# Shaping an antibody against ferredoxin

The starting design is an antibody Fv with no reliably predicted position on its target, ferredoxin from Pyrococcus furiosus. All structures and binding outcomes here come from computation rather than measurement.

Target: AWKVSVDQDTCIGDAICASLCPDVFEMNDEGKAQPKVEVIEDEELYNCAKEAMEACPVSAITIEEA

Starting design: VH: QVQLQQSGPRLVRPSQTLSLTCAISGDSISNIFSHWSWIRQSPSRGLEWLGRTFYTSKWFNDYAVSVKSRITVNPDTSRNQFTLQLNSVTPEDTALYYCARVNIIYPRGAFDYWGQGTLVTVSS VL: QSALTQPASVSGSPGQSITISCTGTSSDARYMNIVSWYQQHPDKAPKVLLYDATKRPSGVSSRFSGSKSGNTASLTISGLQAEDQADYHCSSYDSSKRRVFGGGTKLTVL

The predicted pose of the binder on its target:
């Protein structure tokens, strides 16, 4: 299982992760990305979230094994 | 080829609302990889980003602090265009106004297409 | 007041290389990793030259290159040509996470 978080103070609202991995990420009311769920158990969702983390230009996404 | 075509009045009186329209061809305003911005340029302040609208699962807006109490940027999906409304203008709002697209994938985060520019004068 | 500082003007002769700096006031140097650069000729809209500090989109001459060190990004134009005479702008984000532009640099080709 994996825990996903987005640093709200670092996020610039570029929406890359919500576009690349919409099953894991959404845009909140402040225009910043946030996870739809805190914990991922599906390996395909993990791979999708990892792609979004690596594409983030300001490194706002963290994925930790839980 | 993406093109942004601007329209709107070029003279606005103080205290009125400045309204401009940006019509999009070659892309959809609802494209999840595109953000739609208004930017203005003046000799004293240079280029100044004003705000944007963009779509993911719903519409979002984001505005520069300096104008956020007076600005609205609205998408119009039926006409594939977006508008700028800037309320309560003063002569300090006199500037050359541009609409522009940001692509969030390539070239990542850059304004790759711009409208032709509209010089708006705020004067009595 | 811009969060990005550029020199007001720079000049060079044909064939020379020139460098235009863009310095942030943020303590977080990651914003300098995502600087974009724009060329603007008189009476024209800006045109993107670089993104992500160093990358060129398709169709931009390899005479334009970018670099970044600490809180400063730089645009270098090699083999200067008369057509390079223009205004140059950098862009990134400020501490409030809003898009900002530098003050602009006028390049004169002598």
């Amino acid at each position: 299982a994996w825990k996903v978080s987005v640093d709200q103070d670092t996020c610039i609202g570029d929406a890359i992760c919500a576009s690349l991995c919409p099953d894991v990420f959404e845009m909140n009311d402040e225009g910043k990305a946030q996870p739809k769920v805190e914990v991922i158990e599906d390996e395909e969702l993990y791979n999708c979230a990892k792609e979004a983390m690596e594409a983030c230009p300001v490194s706002a996404i963290t994925i930790e094994e839980a | 080829q993406v093109q942004l075509q601007q329209s709107g009045p070029r003279l606005v009186r103080p205290s009125q609302t400045l309204s401009l329209t940006c019509a999009i061809s070659g892309d959809s305003i609802s494209n999840i990889f595109s953000h739609w911005s208004w930017i203005r340029q003046s000799p004293s302040r240079g280029l100044e980003w004003l705000g944007r609208t963009f779509y993911t699962s719903k519409w979002f807006n984001d505005y520069a602090v300096s104008v956020k109490s007076r600005i609205t940027v609205n998408p119009d999906t039926s006409r594939n265009q977006f508008t700028l409304q800037l309320n309560s203008v003063t002569p300090e709002d006199t500037a050359l106004y541009y609409c522009a697209r940001v692509n969030i994938i390539y070239p990542r985060g850059a304004f790759d297409y711009w409208g032709q520019g509209t010089l708006v004068t705020v004067s009595s | 007041q811009s969060a990005l500082t550029q020199p007001a003007s720079v000049s060079g002769s044909p064939g020379q290389s020139i460098t235009i700096s863009c310095t942030g006031t943020s303590s977080d140097a990651r914003y300098m990793n995502i600087v974009s650069w724009y060329q603007q000729h008189p009476d024209k809209a800006p045109k993107v030259l670089l993104y992500d500090a160093t990358k060129r989109p398709s169709g931009v001459s390899s005479r334009f290159s970018g670099s970044k060190s600490g809180n400063t990004a730089s645009l270098t134009i090699s083999g200067l040509q008369a057509e390079d005479q223009a205004d140059y702008h950098c862009s990134s984000y400020d501490s409030s996470k809003r898009r900002v532009f530098g003050g602009g640099t006028k390049l004169t080709v002598l």

HC and LC mark the binder's heavy and light chains. Numbering runs sequentially along each chain, not by an antibody scheme. Each step mutates the template, the best design so far.

## Step 1

Problem: What does LC K to T at position 97 do to affinity?

Solution: It raises predicted affinity, and this variant becomes the template. In CDR-L3, the threonine rests against target I12, G13 and K32. That packing may help seat the loop, but without a starting pose it is unclear why lysine fares worse here.

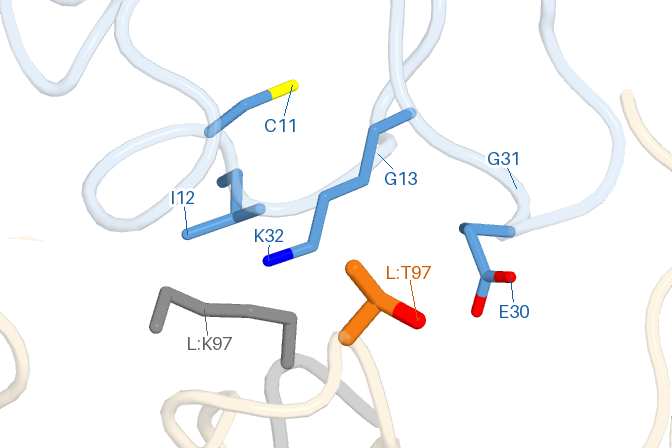
LC K to T at position 97, with the old binder overlaid on the new pose, the old side chain gray, the new orange, and target I12, G13 and K32 blue. Throughout, dashed lines are the polar contacts of just the one model drawn; some don't hold up in repeat predictions, and the text doesn't count them.

## Step 2

Problem: If we make HC R to F at position 108 and LC R to N at position 30, do we lose affinity?

Solution: No, predicted affinity is about the same, and the template stays. In CDR-H3, phenylalanine keeps arginine's contact with target P57 and adds target D14. In CDR-L1, asparagine gives up the hydrogen bond and packing with target T10. Gains and losses may offset each other.

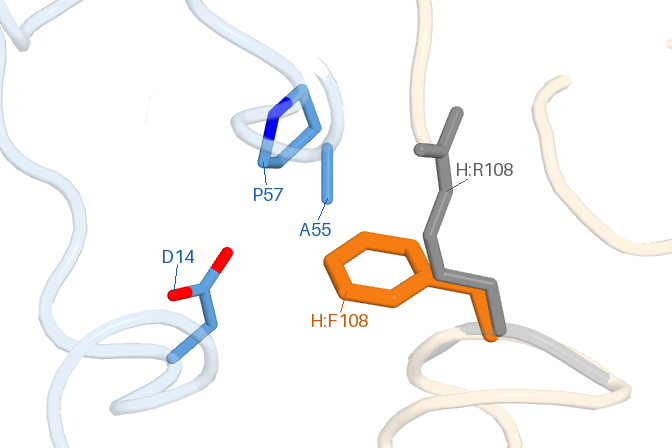
HC R to F at position 108, beside target D14, A55 and P57.

## Step 3

Problem: Which is predicted to bind more tightly, the template or a variant with HC K to R at position 58, HC I to E at position 104 and LC R to M at position 30?

Solution: The prediction favors the template, so it stays. HC R58 gains a salt bridge to target D29, while LC M30 touches target T10 without arginine's hydrogen bond. In CDR-H3, HC E104 abandons target I16 and sits beside target D14. Repulsion between these two acids plausibly contributes, though no mutation is isolated.

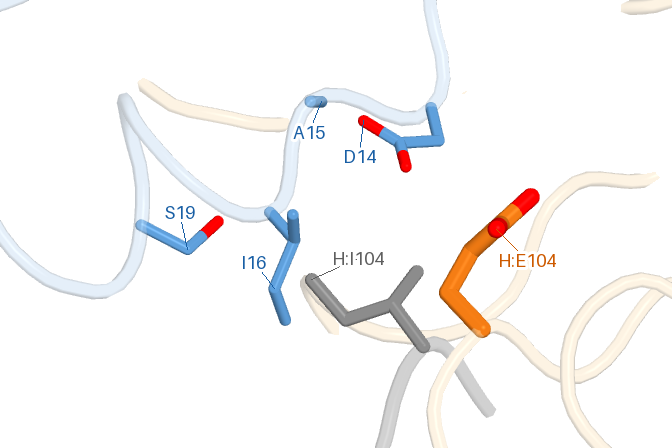
HC I to E at position 104, beside target D14 and I16.

## Step 4

Problem: Do HC R to T at position 52, HC F to W at position 60 and LC S to D at position 95 make a better binder?

Solution: No, predicted binding is much the same, and the template stays. HC T52 and LC D95 lose hydrogen bonds to target G13 and K32, respectively. In CDR-H2, tryptophan still covers target M27 but leaves target N28. New contacts elsewhere, including HC R108 against target I16, may compensate.

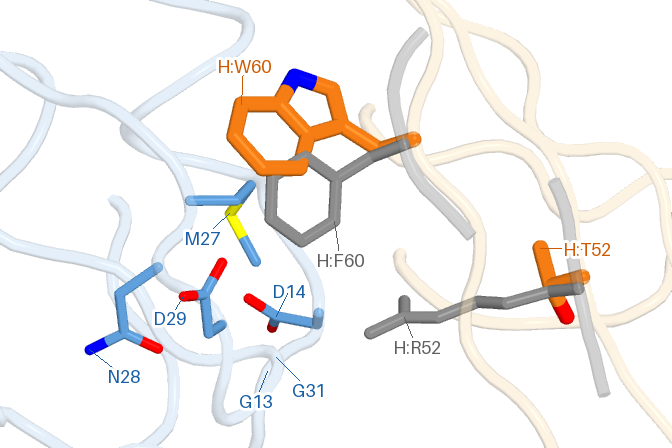
HC F to W at position 60 and R to T at position 52, near target G13, M27 and N28.

## Step 5

Problem: How would binding shift with HC K to R at position 58, HC G to L at position 109 and LC T to K at position 97?

Solution: It is predicted to strengthen greatly, and all three mutations enter the template. The pose shifts, and two previously idle positions engage: HC R58 pairs with the opposite charge of target D29, and HC L109, in CDR-H3, lies against target D14, I16 and P57. The restored LC K97 keeps contact with target I12 and hydrogen-bonds to the backbone of target D9. Leucine plausibly covers a nonpolar patch that glycine cannot, but the gain belongs to the set.

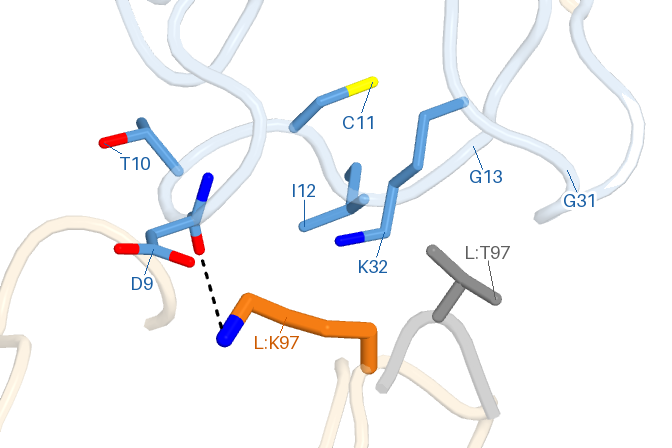
LC T to K at position 97, near target D9, I12, G13 and K32.

## Step 6

Problem: Do LC Y to M at position 93 and LC K to L at position 97 improve or worsen binding?

Solution: They worsen predicted binding sharply, and the template stays. Both original CDR-L3 residues touch target I12, whereas the variant has no dependable pose. Losing the aromatic ring may matter, as may replacing a polar side chain with leucine.

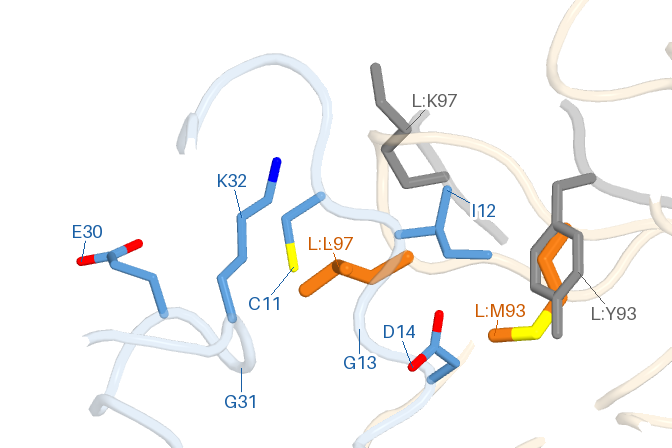
LC K to L at position 97 and Y to M at position 93, near target I12 and G13.

## Step 7

Problem: What do LC M to L at position 32 and LC Y to F at position 93 do to affinity?

Solution: They leave predicted affinity essentially unchanged, so the template stays. Neither residue at LC position 32 steadily touches the target. Phenylalanine meets target I12 as tyrosine does, suggesting that the hydroxyl is dispensable.

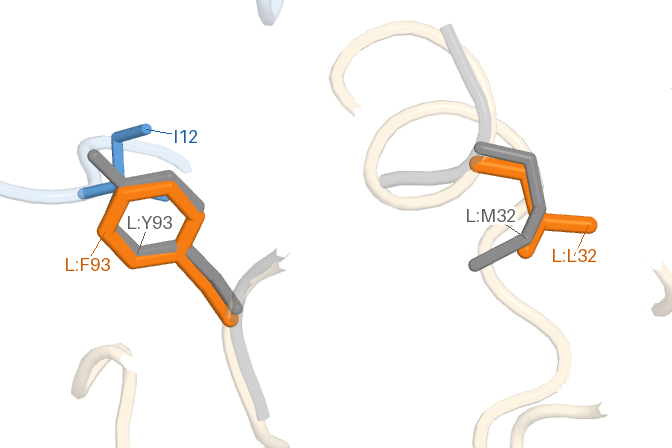
LC Y to F at position 93 and M to L at position 32, with target I12.

## Step 8

Problem: If we make HC I to T at position 32, HC T to A at position 56 and LC K to S at position 97, do we lose affinity?

Solution: No, modelled affinity holds, and the template stays. In CDR-H1, HC T32 loses packing on target S19 but keeps the backbone hydrogen bond, which needs no particular side chain. HC A56 only grazes target M27, and LC S97 retains target I12 without the bond to target D9. The lost contacts appear expendable.

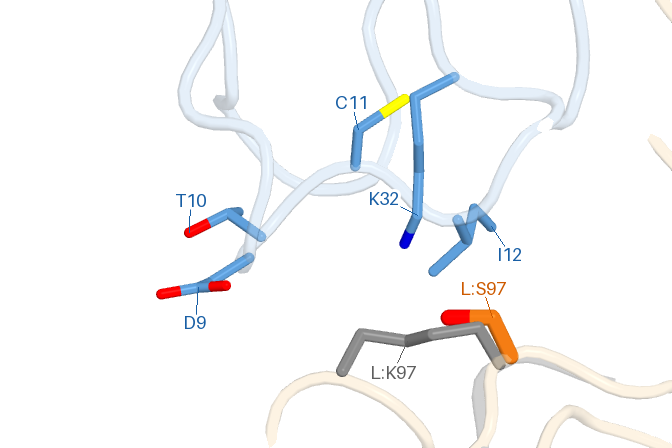
LC K to S at position 97, near target D9 and I12.

## Step 9

Problem: Which is expected to bind more tightly, the template or a variant with HC I to T at position 32, HC S to A at position 34 and HC L to H at position 109?

Solution: The template, by a wide predicted margin, and it stays. The variant cannot be placed reliably. HC T32 is tolerated in step 8 and HC S34 has no steady contact, so suspicion falls on histidine, whose polar ring may fit poorly where leucine meets target I16 and P57.

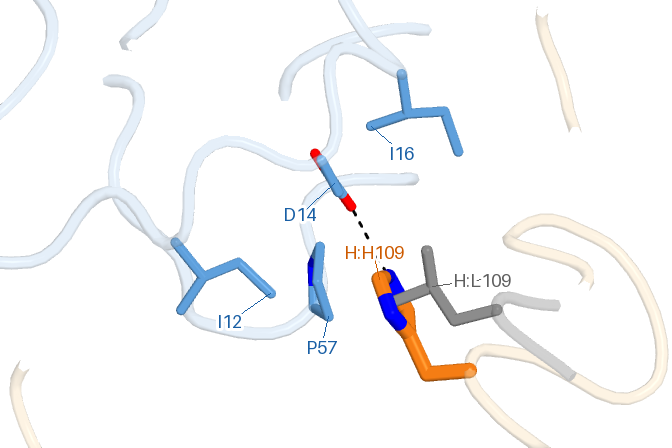
HC L to H at position 109, beside target D14, I16 and P57.

## Step 10

Problem: Do HC T to W at position 56 and HC I to E at position 104 make a better binder?

Solution: No, the prediction is for a far worse one, and the template stays. No convincing pose remains. Tryptophan may crowd the spot where threonine touches target M27, while glutamate again removes a nonpolar partner for target I16. Either or both could be responsible.

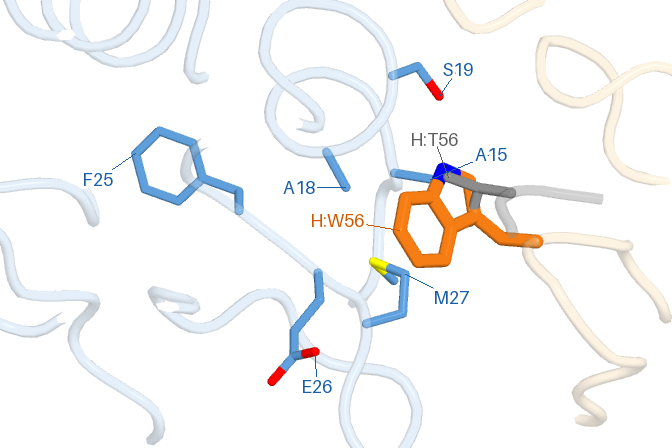
HC T to W at position 56, near target A18, S19 and M27.

## Step 11

Problem: How would binding shift with HC R to H at position 108?

Solution: It is expected to weaken greatly, so the template stays. Arginine lies along target I16 and P57 and donates a hydrogen bond to the backbone of target A55. Histidine yields no settled pose, perhaps because it offers neither arginine's reach nor the nonpolar face of phenylalanine, tolerated on an earlier template.

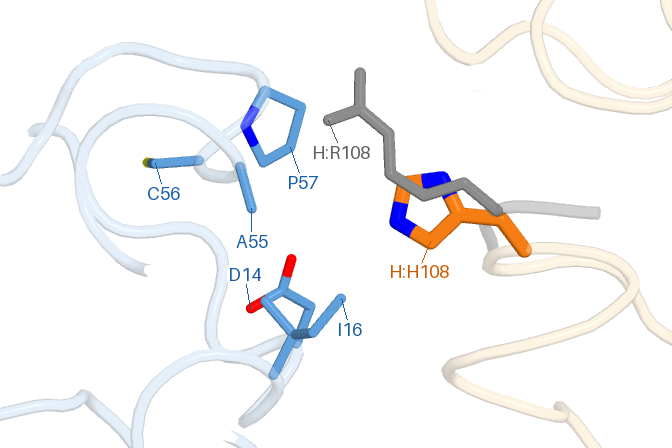
HC R to H at position 108, beside target I16, A55 and P57.

## Step 12

Problem: Does HC I to P at position 104 improve or worsen binding?

Solution: It makes predicted binding far worse, and the template stays. Isoleucine nestles against target I16, whereas proline only brushes target D14 and I16. Thinner packing probably hurts, and proline's constrained backbone may also distort CDR-H3.

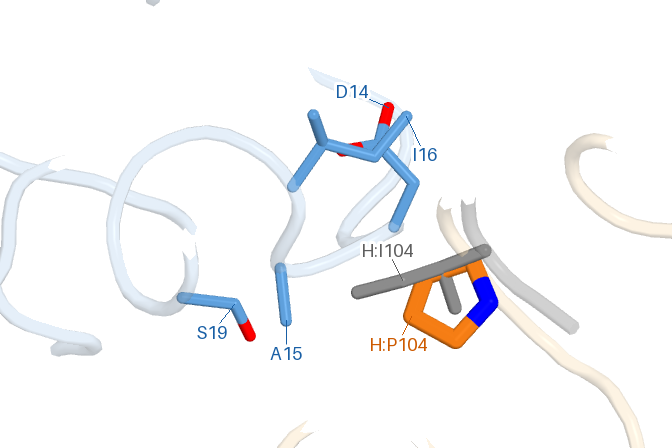
HC I to P at position 104, beside target D14 and I16.

## Step 13

Problem: What do HC T to N at position 56 and HC L to G at position 109 do to affinity?

Solution: They lower predicted affinity, and the template stays. Asparagine keeps contact with target M27 and adds a hydrogen bond to target S19. Glycine, however, forfeits leucine's packing against target D14, I16 and P57, the likelier cause of the decline.

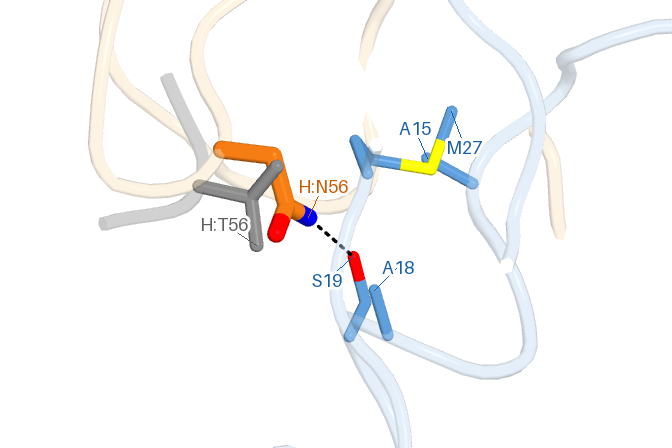
HC T to N at position 56, near target S19 and M27.

## Step 14

Problem: If we make HC T to N at position 56 and LC R to M at position 30, do we lose affinity?

Solution: No, predicted affinity rises, and both mutations join the template. Asparagine again adds the hydrogen bond to target S19, now with HC L109 intact. Methionine stays against target V58 but loses arginine's bond to that residue's backbone. A small amide seems well suited to the target serine, although either mutation could supply the gain.

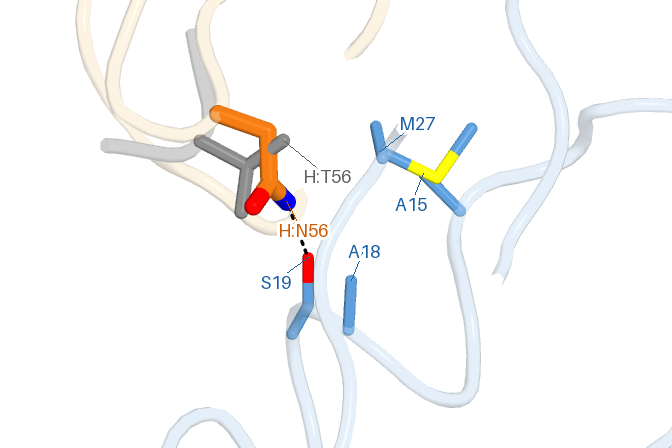
HC T to N at position 56, with target A15, A18, S19 and M27.

## Step 15

Problem: Which is predicted to bind more tightly, the template or a variant with HC N to H at position 56?

Solution: The template has the higher computed affinity, and it stays. Histidine touches target A18, S19 and M27, but trades the hydrogen bond to target S19 for one to the backbone of target A18. Nearby, HC F54 moves from target A15 to M27. A ring may be too bulky here to leave CDR-H2 undisturbed.

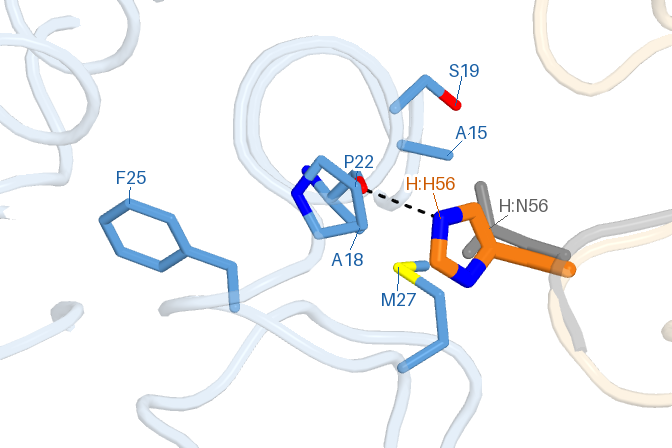
HC N to H at position 56, near target A18, S19 and M27.

## What this target wants

The best design comes from step 14, with a confidently modelled interface and far better predicted binding than the start. It carries HC N56, HC R58, HC L109 and LC M30, while LC position 97 is back to lysine.

Final design: VH: QVQLQQSGPRLVRPSQTLSLTCAISGDSISNIFSHWSWIRQSPSRGLEWLGRTFYNSRWFNDYAVSVKSRITVNPDTSRNQFTLQLNSVTPEDTALYYCARVNIIYPRLAFDYWGQGTLVTVSS VL: QSALTQPASVSGSPGQSITISCTGTSSDAMYMNIVSWYQQHPDKAPKVLLYDATKRPSGVSSRFSGSKSGNTASLTISGLQAEDQADYHCSSYDSSKRRVFGGGTKLTVL

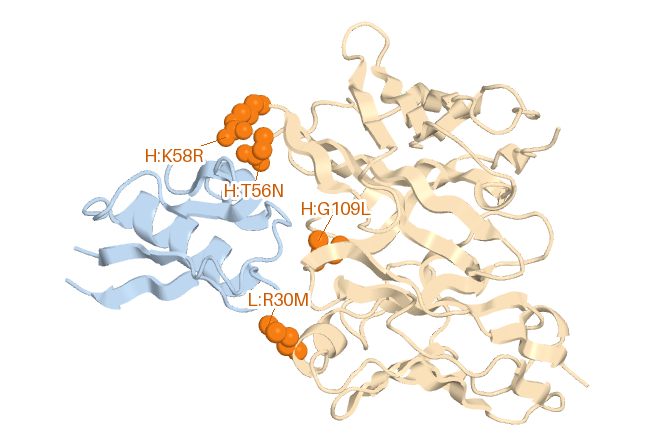
The final complex, with the target pale blue, the binder pale orange and side chains that differ from the start as orange spheres.

Above all, the predictions favor CDR-H3 covering target I16 and P57, with branched nonpolar side chains at HC positions 104 and 109 and a long arginine at HC position 108. In CDR-H2, they favor a compact residue at HC position 56, with asparagine reaching target S19, and HC R58 opposite target D29, though neither is introduced on its own. Near target I12, they accept either aromatic residue tried at LC position 93, and lysine or a small polar residue at LC position 97.

The predictions argue against proline at HC position 104 and histidine at HC positions 56 and 108. Less certainly, since these come with other mutations, they also disfavor an acid at HC position 104, histidine or glycine at HC position 109, and tryptophan at HC position 56.